A nanobody against a DUF424 domain protein

The target is a DUF424 domain-containing protein from an unclassified member of the archaeal group Diapherotrites, and the sequence used may be just one domain of it.

Target sequence: MFYKIHSIQQQKVLAVCDKELSGKILDEEIGFKVKPEFYGTELISEEELKKKIKEVNSANFVGKKCVKIALNKKIVLKENIIKIKDVPHIQIYFIEVLEENK

Starting nanobody (VHH): QVQLQESGGGLVQAGDSLRLSCAASGRTFRIQSDGWFRQAPGKEREFVAGIQVIISDTHYADFVKGRFTISRDNVKNTVYLQMNSLKPEDTAVYYCAAGNTPYTYRRASLYDYWGQGTQVTVSS

In silico complex, binder last:
């Protein structure tokens, strides 16, 4: 799996994709590409990914492998699985649960 | 949740420039992408331009490439559309859109938040 952590406006965003999806256009009609600039080109293991998930405010996952890992963690925040040409995607916002836990 | 408010529309002459603005308020941390769409009378709403918040990557429809520029001020949570060399066929209601995912979709139905639109009219 490739990954990258982005820091923007004091938010940390984890982007993860299955290695084989990097650079692919998954749906030309809707304009979806698995951009290396967003998902990164550095490899991460499943064990390291589980640790990184706890260090970020939100995450984006693309691919069957990384989505399965994200689901197995029983994440507290909302998740939406969408499929683009049979490829699963998740966008997760951890800050909503932490902020509203009162 | 997220509210979008467009401004900067109006009546101009062919060849003129106009800058549209779209200010976001509310839970703006959910915005990962912005888009501009337009709709002329009797036509379907069509994609104009899109921008990703994090990597600032941009996409344009073929008909506006080279004349329009999308940009974003992440501090103000405001997205802009600079429209140069306007033509009468650019006459439309322009809509600001924002999405919860980092994808700059060409299809309007895939965006989560919408403004009410601003009229742009280009006379010959």
């Amino acid at each position: 799996m490739f990954y990258k952590i982005h820091s923007i406006q004091q938010q940390k965003v984890l982007a993860v994709c299955d290695k084989e999806l990097s650079g692919k256009i998954l749906d030309e009609e809707i304009g979806f590409k698995v951009k290396p600039e967003f998902y990164g080109t550095e490899l991460i293991s499943e064990e390291e990914l589980k640790k990184k998930i706890k260090e970020v405010n939100s995450a984006n996952f693309v691919g069957k492998k990384c989505v399965k890992i994200a689901l197995n963690k029983k994440i507290v925040l909302k998740e939406n699985i969408i499929k683009i040409k049979d490829v699963p995607h998740i966008q997760i916002y951890f800050i909503e649960v932490l902020e509203e836990n009162k | 949740q997220v509210q979008l408010q467009e401004s900067g529309g109006g009546l101009v002459q062919a060849g003129d420039s106009l800058r549209l603005s779209c200010a976001a308020s509310g839970r703006t941390f959910r915005i990962q992408s912005d888009g501009w769409f337009r709709q002329a009378p009797g036509k379907e709403r069509e994609f104009v331009a899109g921008i990703q918040v994090i990597i600032s990557d941009t996409h344009y429809a073929d008909f506006v490439k080279g004349r329009f520029t999308i940009s974003r001020d992440n501090v103000k949570n405001t997205v802009y559309l600079q429209m140069n060399s306007l033509k009468p066929e650019d006459t439309a209601v322009y809509y600001c859109a924002a999405g919860n995912t980092p994808y700059t979709y060409r299809r309007a139905s895939l965006y989560d938040y919408w403004g009410q639109g601003t009229q742009v009219t280009v006379s010959s």

The site on the target takes in strand residues such as His6, Val13, His89 and Tyr93, a helical stretch from Glu37 to Tyr39, and a loop bearing Ile30, Phe32 and Lys35. All three CDRs of the nanobody reach it. Every structure and outcome described here is computed, and none has been measured. Residues are numbered sequentially along each chain, without an antibody numbering scheme. Mutations are always in the nanobody, and each candidate is compared with the parent, the best design up to that point.

1. T104Q lengthens a CDR3 threonine that only grazes target Ile30 and Gly31. The modelled interface deteriorates. The glutamine makes no more than a glancing contact with Ile30, and the main-chain hydrogen bond between nanobody Arg106 and that residue disappears. The longer side chain seems to disturb the loop while offering nothing in return.

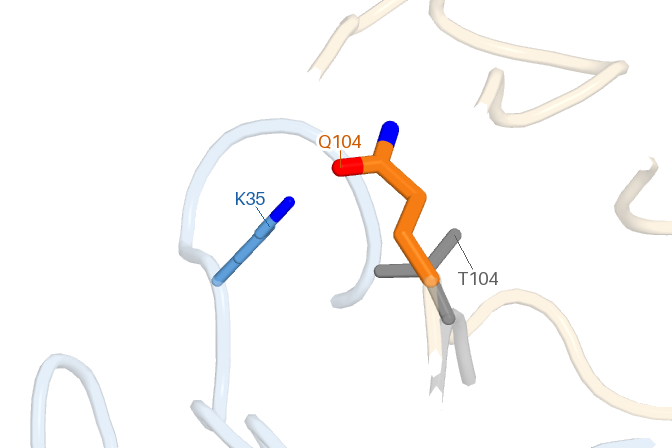
T104Q near target Lys35, with the old side chain in gray, the new one in orange and target residues in blue. The close-ups each come from a single predicted structure, whose polar contacts are dashed; the discussion ignores those that don't recur across predictions.

2. I54L+D57M+Y105L+R106Q alters CDR2 and CDR3 together. Ile54 packs against target His6, Val13 and Phe38, and Asp57 forms a salt bridge with target Lys35. Tyr105 leans on target Ile30, to which Arg106 is hydrogen-bonded through the main chain. Predicted binding is sharply reduced, and the nanobody can no longer be placed reliably. Methionine cannot keep the salt bridge, which is one plausible cause, but any of the four mutations may contribute.

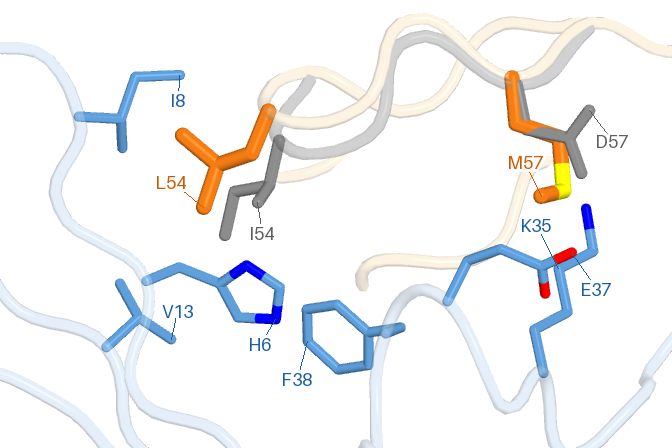
I54L and D57M laid onto the parent's pose, with target His6, Ile8, Val13, Lys35, Glu37 and Phe38.

3. In Q32K+N100T+P102L+L110I, the CDR1 residue is Gln32, which brushes target Tyr93. In CDR3, the backbone of Asn100 hydrogen-bonds to that same tyrosine, Pro102 sits against target Phe38 and Asn60, and Leu110 against target Ile30. This is a much poorer predicted binder, with no dependable pose to inspect. Removing the proline could both loosen CDR3 and crowd Phe38, although its effect cannot be separated from the others.

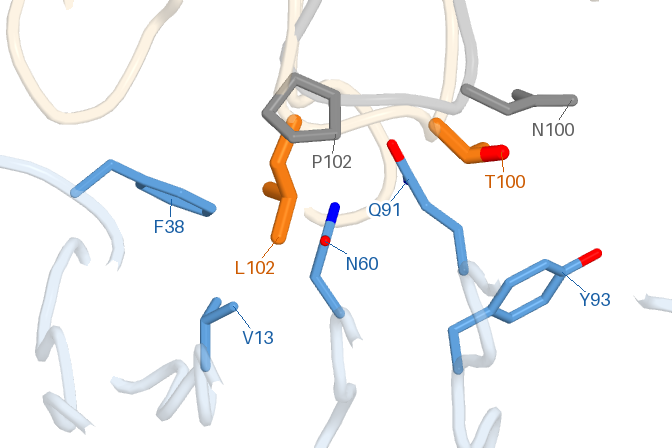
P102L and N100T with target Val13, Phe38, Asn60, Gln91 and Tyr93.

4. D57N turns the CDR2 carboxylate that pairs with target Lys35 into an amide. Predicted affinity is far lower, and the complex fails to settle into a convincing arrangement. Asparagine is almost the same size and shape as aspartate, so the negative charge is probably what counts. Its loss alone could also account for candidate 2.

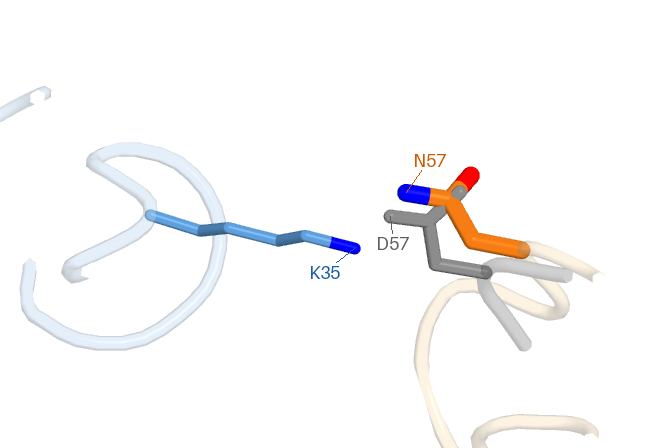
D57N beside target Lys35.

5. N100L puts a hydrocarbon side chain on the CDR3 residue whose backbone hydrogen-bonds to target Tyr93. The mutation is computed to be unfavorable. That bond survives and leucine picks up no further partner, so the contacts do not explain the decline.

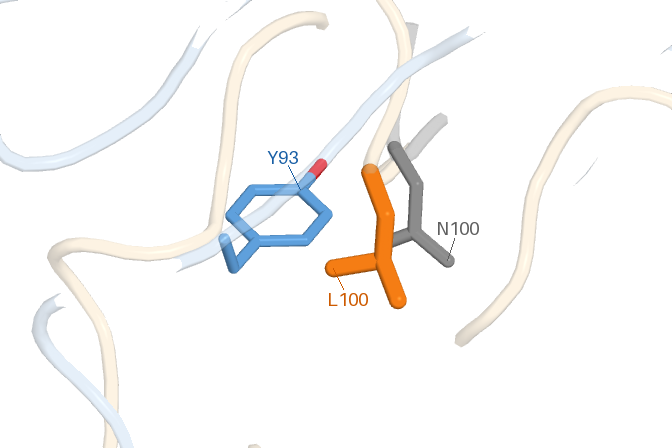
N100L beside target Tyr93.

6. R106G removes the side chain of the CDR3 arginine whose main chain bonds to that of target Ile30. The modelled interface improves, and this candidate becomes the parent. Gly106 has no lasting contact of its own, but the nanobody shifts on the target. Its Phe29 leaves target Tyr93 for Gln11, its Gln32 hydrogen-bonds to target Ser58, and its Thr101 packs against target Gln91. Nanobody Arg30 gives up a backbone hydrogen bond to Tyr93, and Pro102 loses touch with target Asn60. Glycine allows backbone angles that other residues disfavor, which may let CDR3 relax into a better fit.

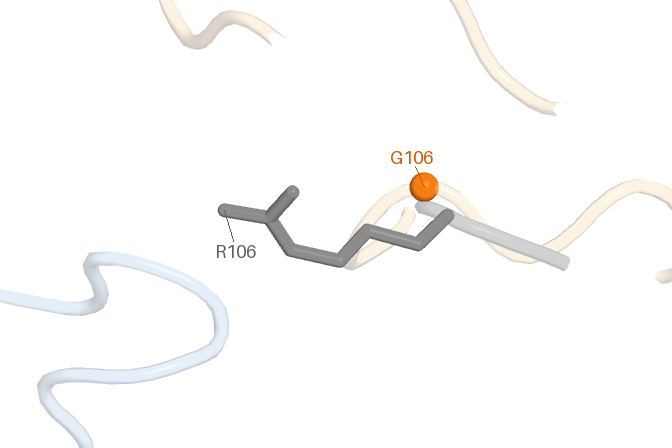
R106G with the earlier nanobody laid onto the new pose, and no target residue near enough to be drawn.

7. F29Y+Y103H+Y105A+R107Y changes three aromatic residues and an arginine. In the parent's pose, Phe29 of CDR1 rests on target Gln11. Tyr103 packs against target Phe32 and Phe38 and makes a backbone hydrogen bond to Gln91. Tyr105 lies against target Ile30, Phe32, Ile82, Ile84 and His89, hydrogen-bonding to the histidine, while Arg107 just reaches Ile82. Predicted binding is greatly reduced. The pose shifts, with Tyr29 engaging target Tyr93, Ile95 and Glu96, and Tyr107 engaging target Glu29 and Ile30. His103, however, only skims Phe32, and Ala105 retains Ile30 alone. The new peripheral contacts apparently cannot replace two large rings on a hydrophobic surface, though no single mutation is isolated.

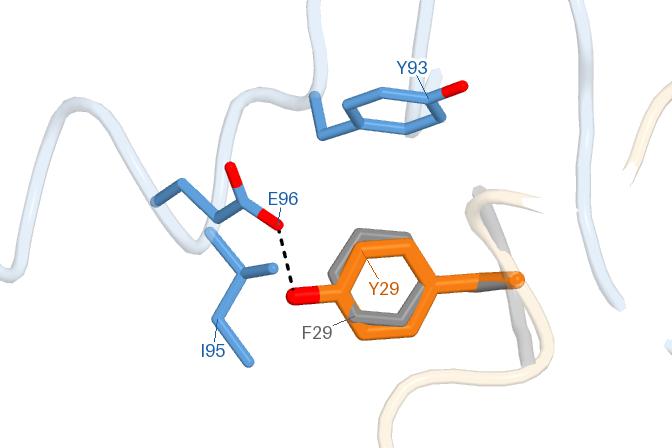
F29Y with target Tyr93, Ile95 and Glu96, the earlier nanobody laid onto the new pose.

8. R107G places a second glycine in CDR3, at an arginine that makes only slight contact with target Ile82. The result is a poorer predicted binder. Gly107 holds on to nothing, and the pose moves: nanobody Phe29 and Arg30 return to target Tyr93, and Arg27 finds a salt bridge with target Glu99. The contacts with target Gln11, Ser58 and Gln91 that came with R106G are lost. Two consecutive glycines may leave the loop too mobile to hold its position.

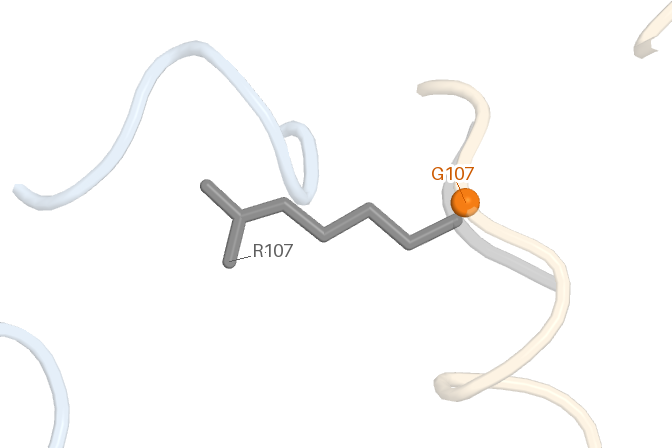
R107G with the earlier nanobody laid onto the new pose, and no target residue within drawing range.

9. Q52I replaces a CDR2 glutamine that packs against target Phe38. The modelled interface deteriorates badly, leaving no trustworthy pose. A hydrophobic residue might seem a natural partner for phenylalanine, but isoleucine branches close to the backbone and lacks the amide. This spot may need glutamine's particular shape or polarity.

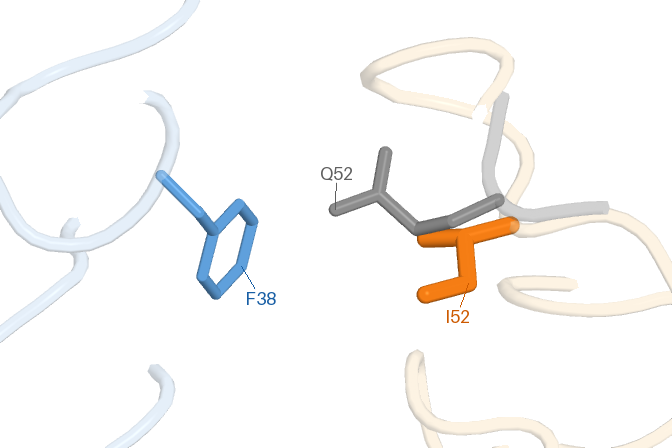
Q52I beside target Phe38.

10. F29W+H59R+Y103N+Y105I involves all three CDRs. Phe29 contacts target Gln11, His59 hydrogen-bonds to the backbone of target Ile30, and the two tyrosines cover the hydrophobic surface around target Phe32. Predicted affinity is much lower. Trp29 and Arg59 make only fleeting contacts, Asn103 has no stable partner, and Ile105 keeps Ile30 and Phe32 but falls short of Ile82, Ile84 and His89. Nanobody Asn100 gains packing on target Tyr93, while Gln32 loses its bond to target Ser58. As in candidate 7, shrinking both CDR3 rings is a likely cause, though again not the only change.

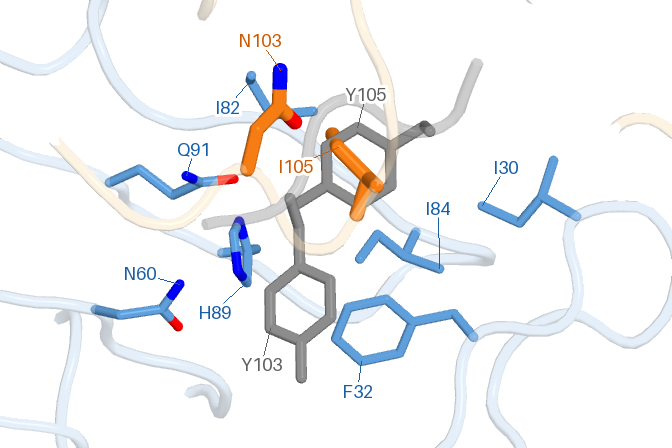
Y105I and Y103N with target Ile30, Phe32, Asn60, Ile82, Ile84, His89 and Gln91.

11. Q32N shortens by one methylene the CDR1 side chain that hydrogen-bonds to target Ser58. It is computed to be strongly unfavorable. Asn32 bonds to target Tyr93 instead, and the nanobody shifts, bringing its Phe29 and Arg30 back to that tyrosine. Its Ile54 loses target Ile8, and its Thr101 and Tyr103 lose their contacts with target Gln91. The shorter amide presumably cannot reach Ser58 from the parent's position.

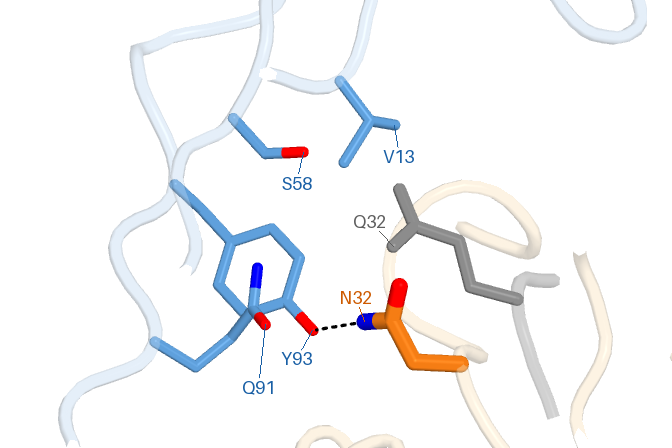
Q32N with target Val13, Ser58, Gln91 and Tyr93.

12. Y103F takes the hydroxyl off the CDR3 tyrosine that packs against target Phe32 and Phe38 and bonds through its backbone to Gln91. Predicted binding is markedly reduced. The ring still meets both phenylalanines, but the pose shifts, the backbone bond breaks, and other contacts with target Ser58, Ile8 and Gln91 go too. The hydroxyl may help to position the ring. It bonds to target Tyr39 and His89 in the starting design, but has no evident partner in the parent, so this explanation is tentative.

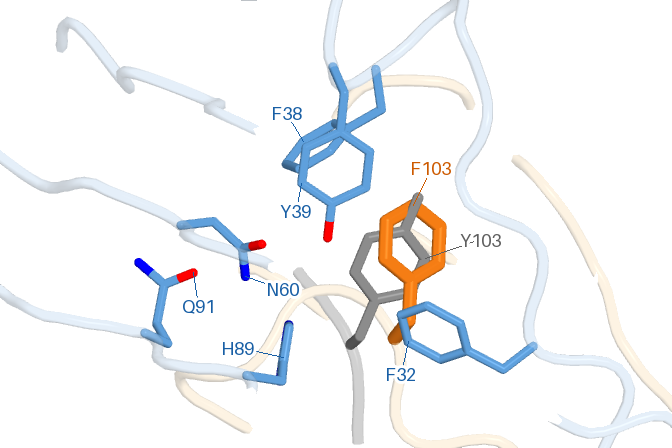
Y103F with target Phe32, Phe38, Tyr39, Asn60, His89 and Gln91.

13. R27P+Q52R+T101S+P102E takes one residue from CDR1, one from CDR2 and two from CDR3. Arg27 has no persistent target contact in the parent, Gln52 and Pro102 both pack against target Phe38, and Thr101 lies on target Gln91. This candidate is a far poorer predicted binder, and its placement is unresolved. Charged side chains may be hard to accommodate against Phe38. Positions 52 and 102 also change in candidates 9 and 3, respectively, with similar results, but the blame here cannot be divided.

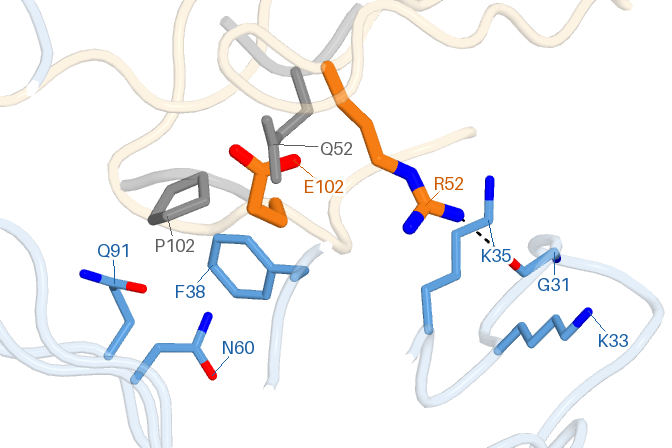
P102E and Q52R with target Gly31, Lys33, Lys35, Phe38, Asn60 and Gln91.

14. A108P introduces proline at a CDR3 position with no steady hold on the target. The modelled interface deteriorates substantially. Pro108 stays clear of the target too, yet the pose shifts, parting nanobody Ile54 from target Ile8 and breaking the backbone bond from Tyr103 to target Gln91. Proline restricts the main chain and has no amide hydrogen, so it probably acts by reshaping the loop.

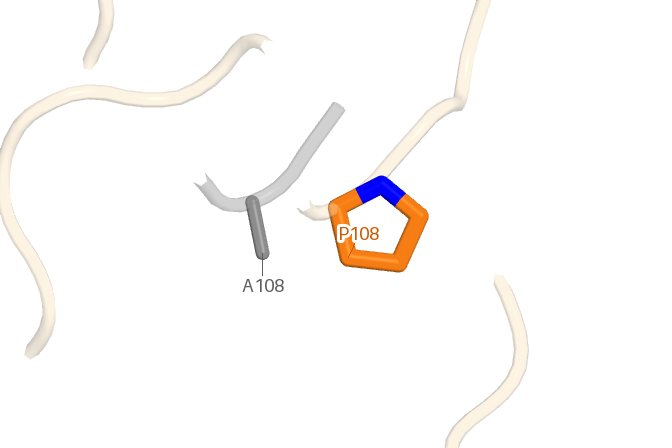
A108P, with no target residue close enough to be drawn.

15. I55F enlarges a CDR2 side chain that packs against target Glu37 and Phe38. Predicted affinity is drastically lower, and no credible pose emerges. A rigid phenyl ring is perhaps too bulky for the space that isoleucine fills beside this helical stretch.

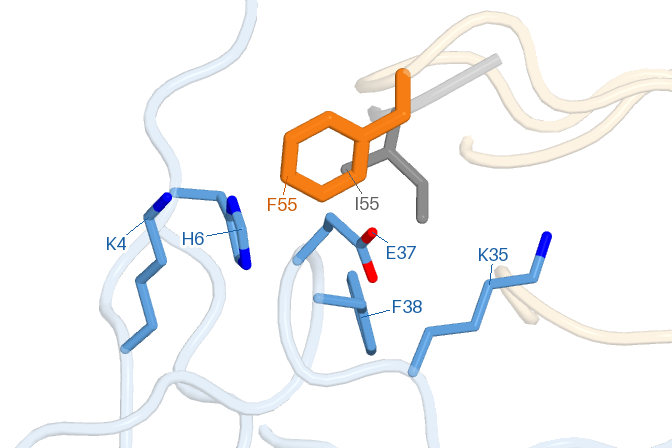
I55F with target Lys4, His6, Lys35, Glu37 and Phe38.

16. F29Q+N100R+T101F+Y105F combines one CDR1 mutation with three in CDR3. Phe29 rests on target Gln11, Asn100 hardly reaches target Tyr93, and Thr101 packs against target Gln91. Tyr105 occupies the patch formed by target Ile30, Phe32, Ile82, Ile84 and His89. Predicted binding is improved, and all four mutations are kept. Gln29 now lies against target Gln9 and Arg100 against Tyr93, while Phe101 spreads across target Lys78, Glu79, Asn80 and Gln91. Phe105 preserves the tyrosine's packing without its hydrogen bond to His89. Elsewhere in CDR3, Leu110 meets target Asn80, and Asp112 forms a salt bridge with target Lys78. The broader footprint is a reasonable explanation, but the credit belongs to the set as a whole.

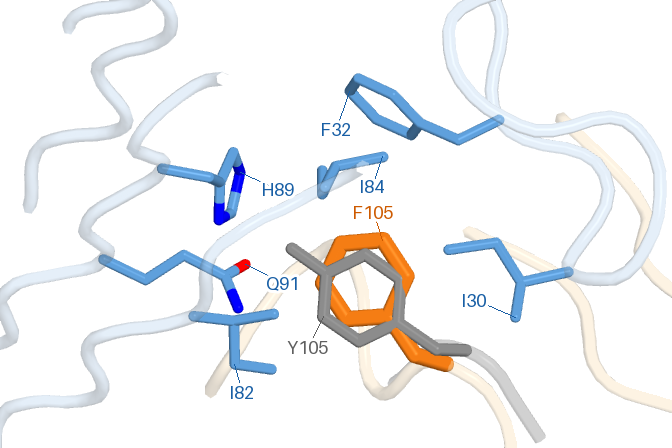
Y105F with target Ile30, Phe32, Ile82, Ile84, His89 and Gln91.

The best design overall is candidate 16, which carries F29Q+N100R+T101F+Y105F+R106G. It is a much better predicted binder than the starting nanobody, although confidence in its modelled interface is only moderate.

Final sequence: QVQLQESGGGLVQAGDSLRLSCAASGRTQRIQSDGWFRQAPGKEREFVAGIQVIISDTHYADFVKGRFTISRDNVKNTVYLQMNSLKPEDTAVYYCAAGRFPYTFGRASLYDYWGQGTQVTVSS

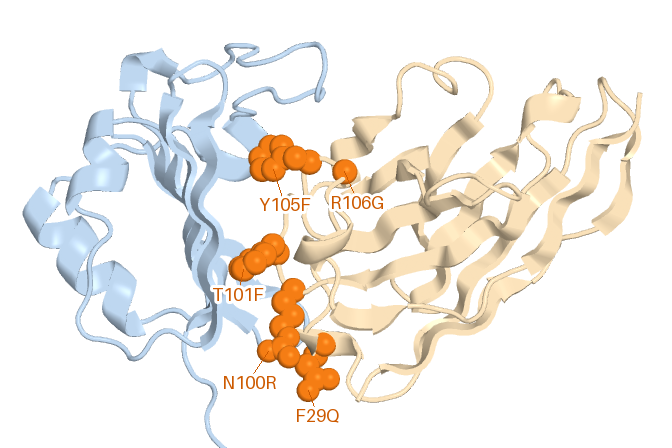
The final complex, with the target in pale blue, the nanobody in pale orange and the side chains that differ from the start as orange spheres.

The predictions favor a binder that covers the target's hydrophobic surface with large CDR3 rings. Position 103 prefers tyrosine, against target Phe32 and Phe38. Position 105 appears to need an aromatic ring that reaches from target Ile30 to Ile82, Ile84 and His89, with the hydroxyl optional. Target Phe38 is best left surrounded by nanobody Gln52, Ile54, Ile55 and Pro102, and target Lys35 calls for a negative charge at position 57. Glycine is favored at 106, and glutamine over asparagine at 32. Phe101 and Arg100, tested only in combination, extend coverage to target Lys78 through Asn80 and to Tyr93.

The models argue against neutralizing Asp57, shrinking the rings at 103 and 105, or placing isoleucine at 52 or phenylalanine at 55. They also disfavor glutamine at 104, leucine at 100, glycine at 107 and proline at 108. Even CDR3 residues that scarcely contact this target deserve care, since they appear to govern how the rest of the nanobody sits on it.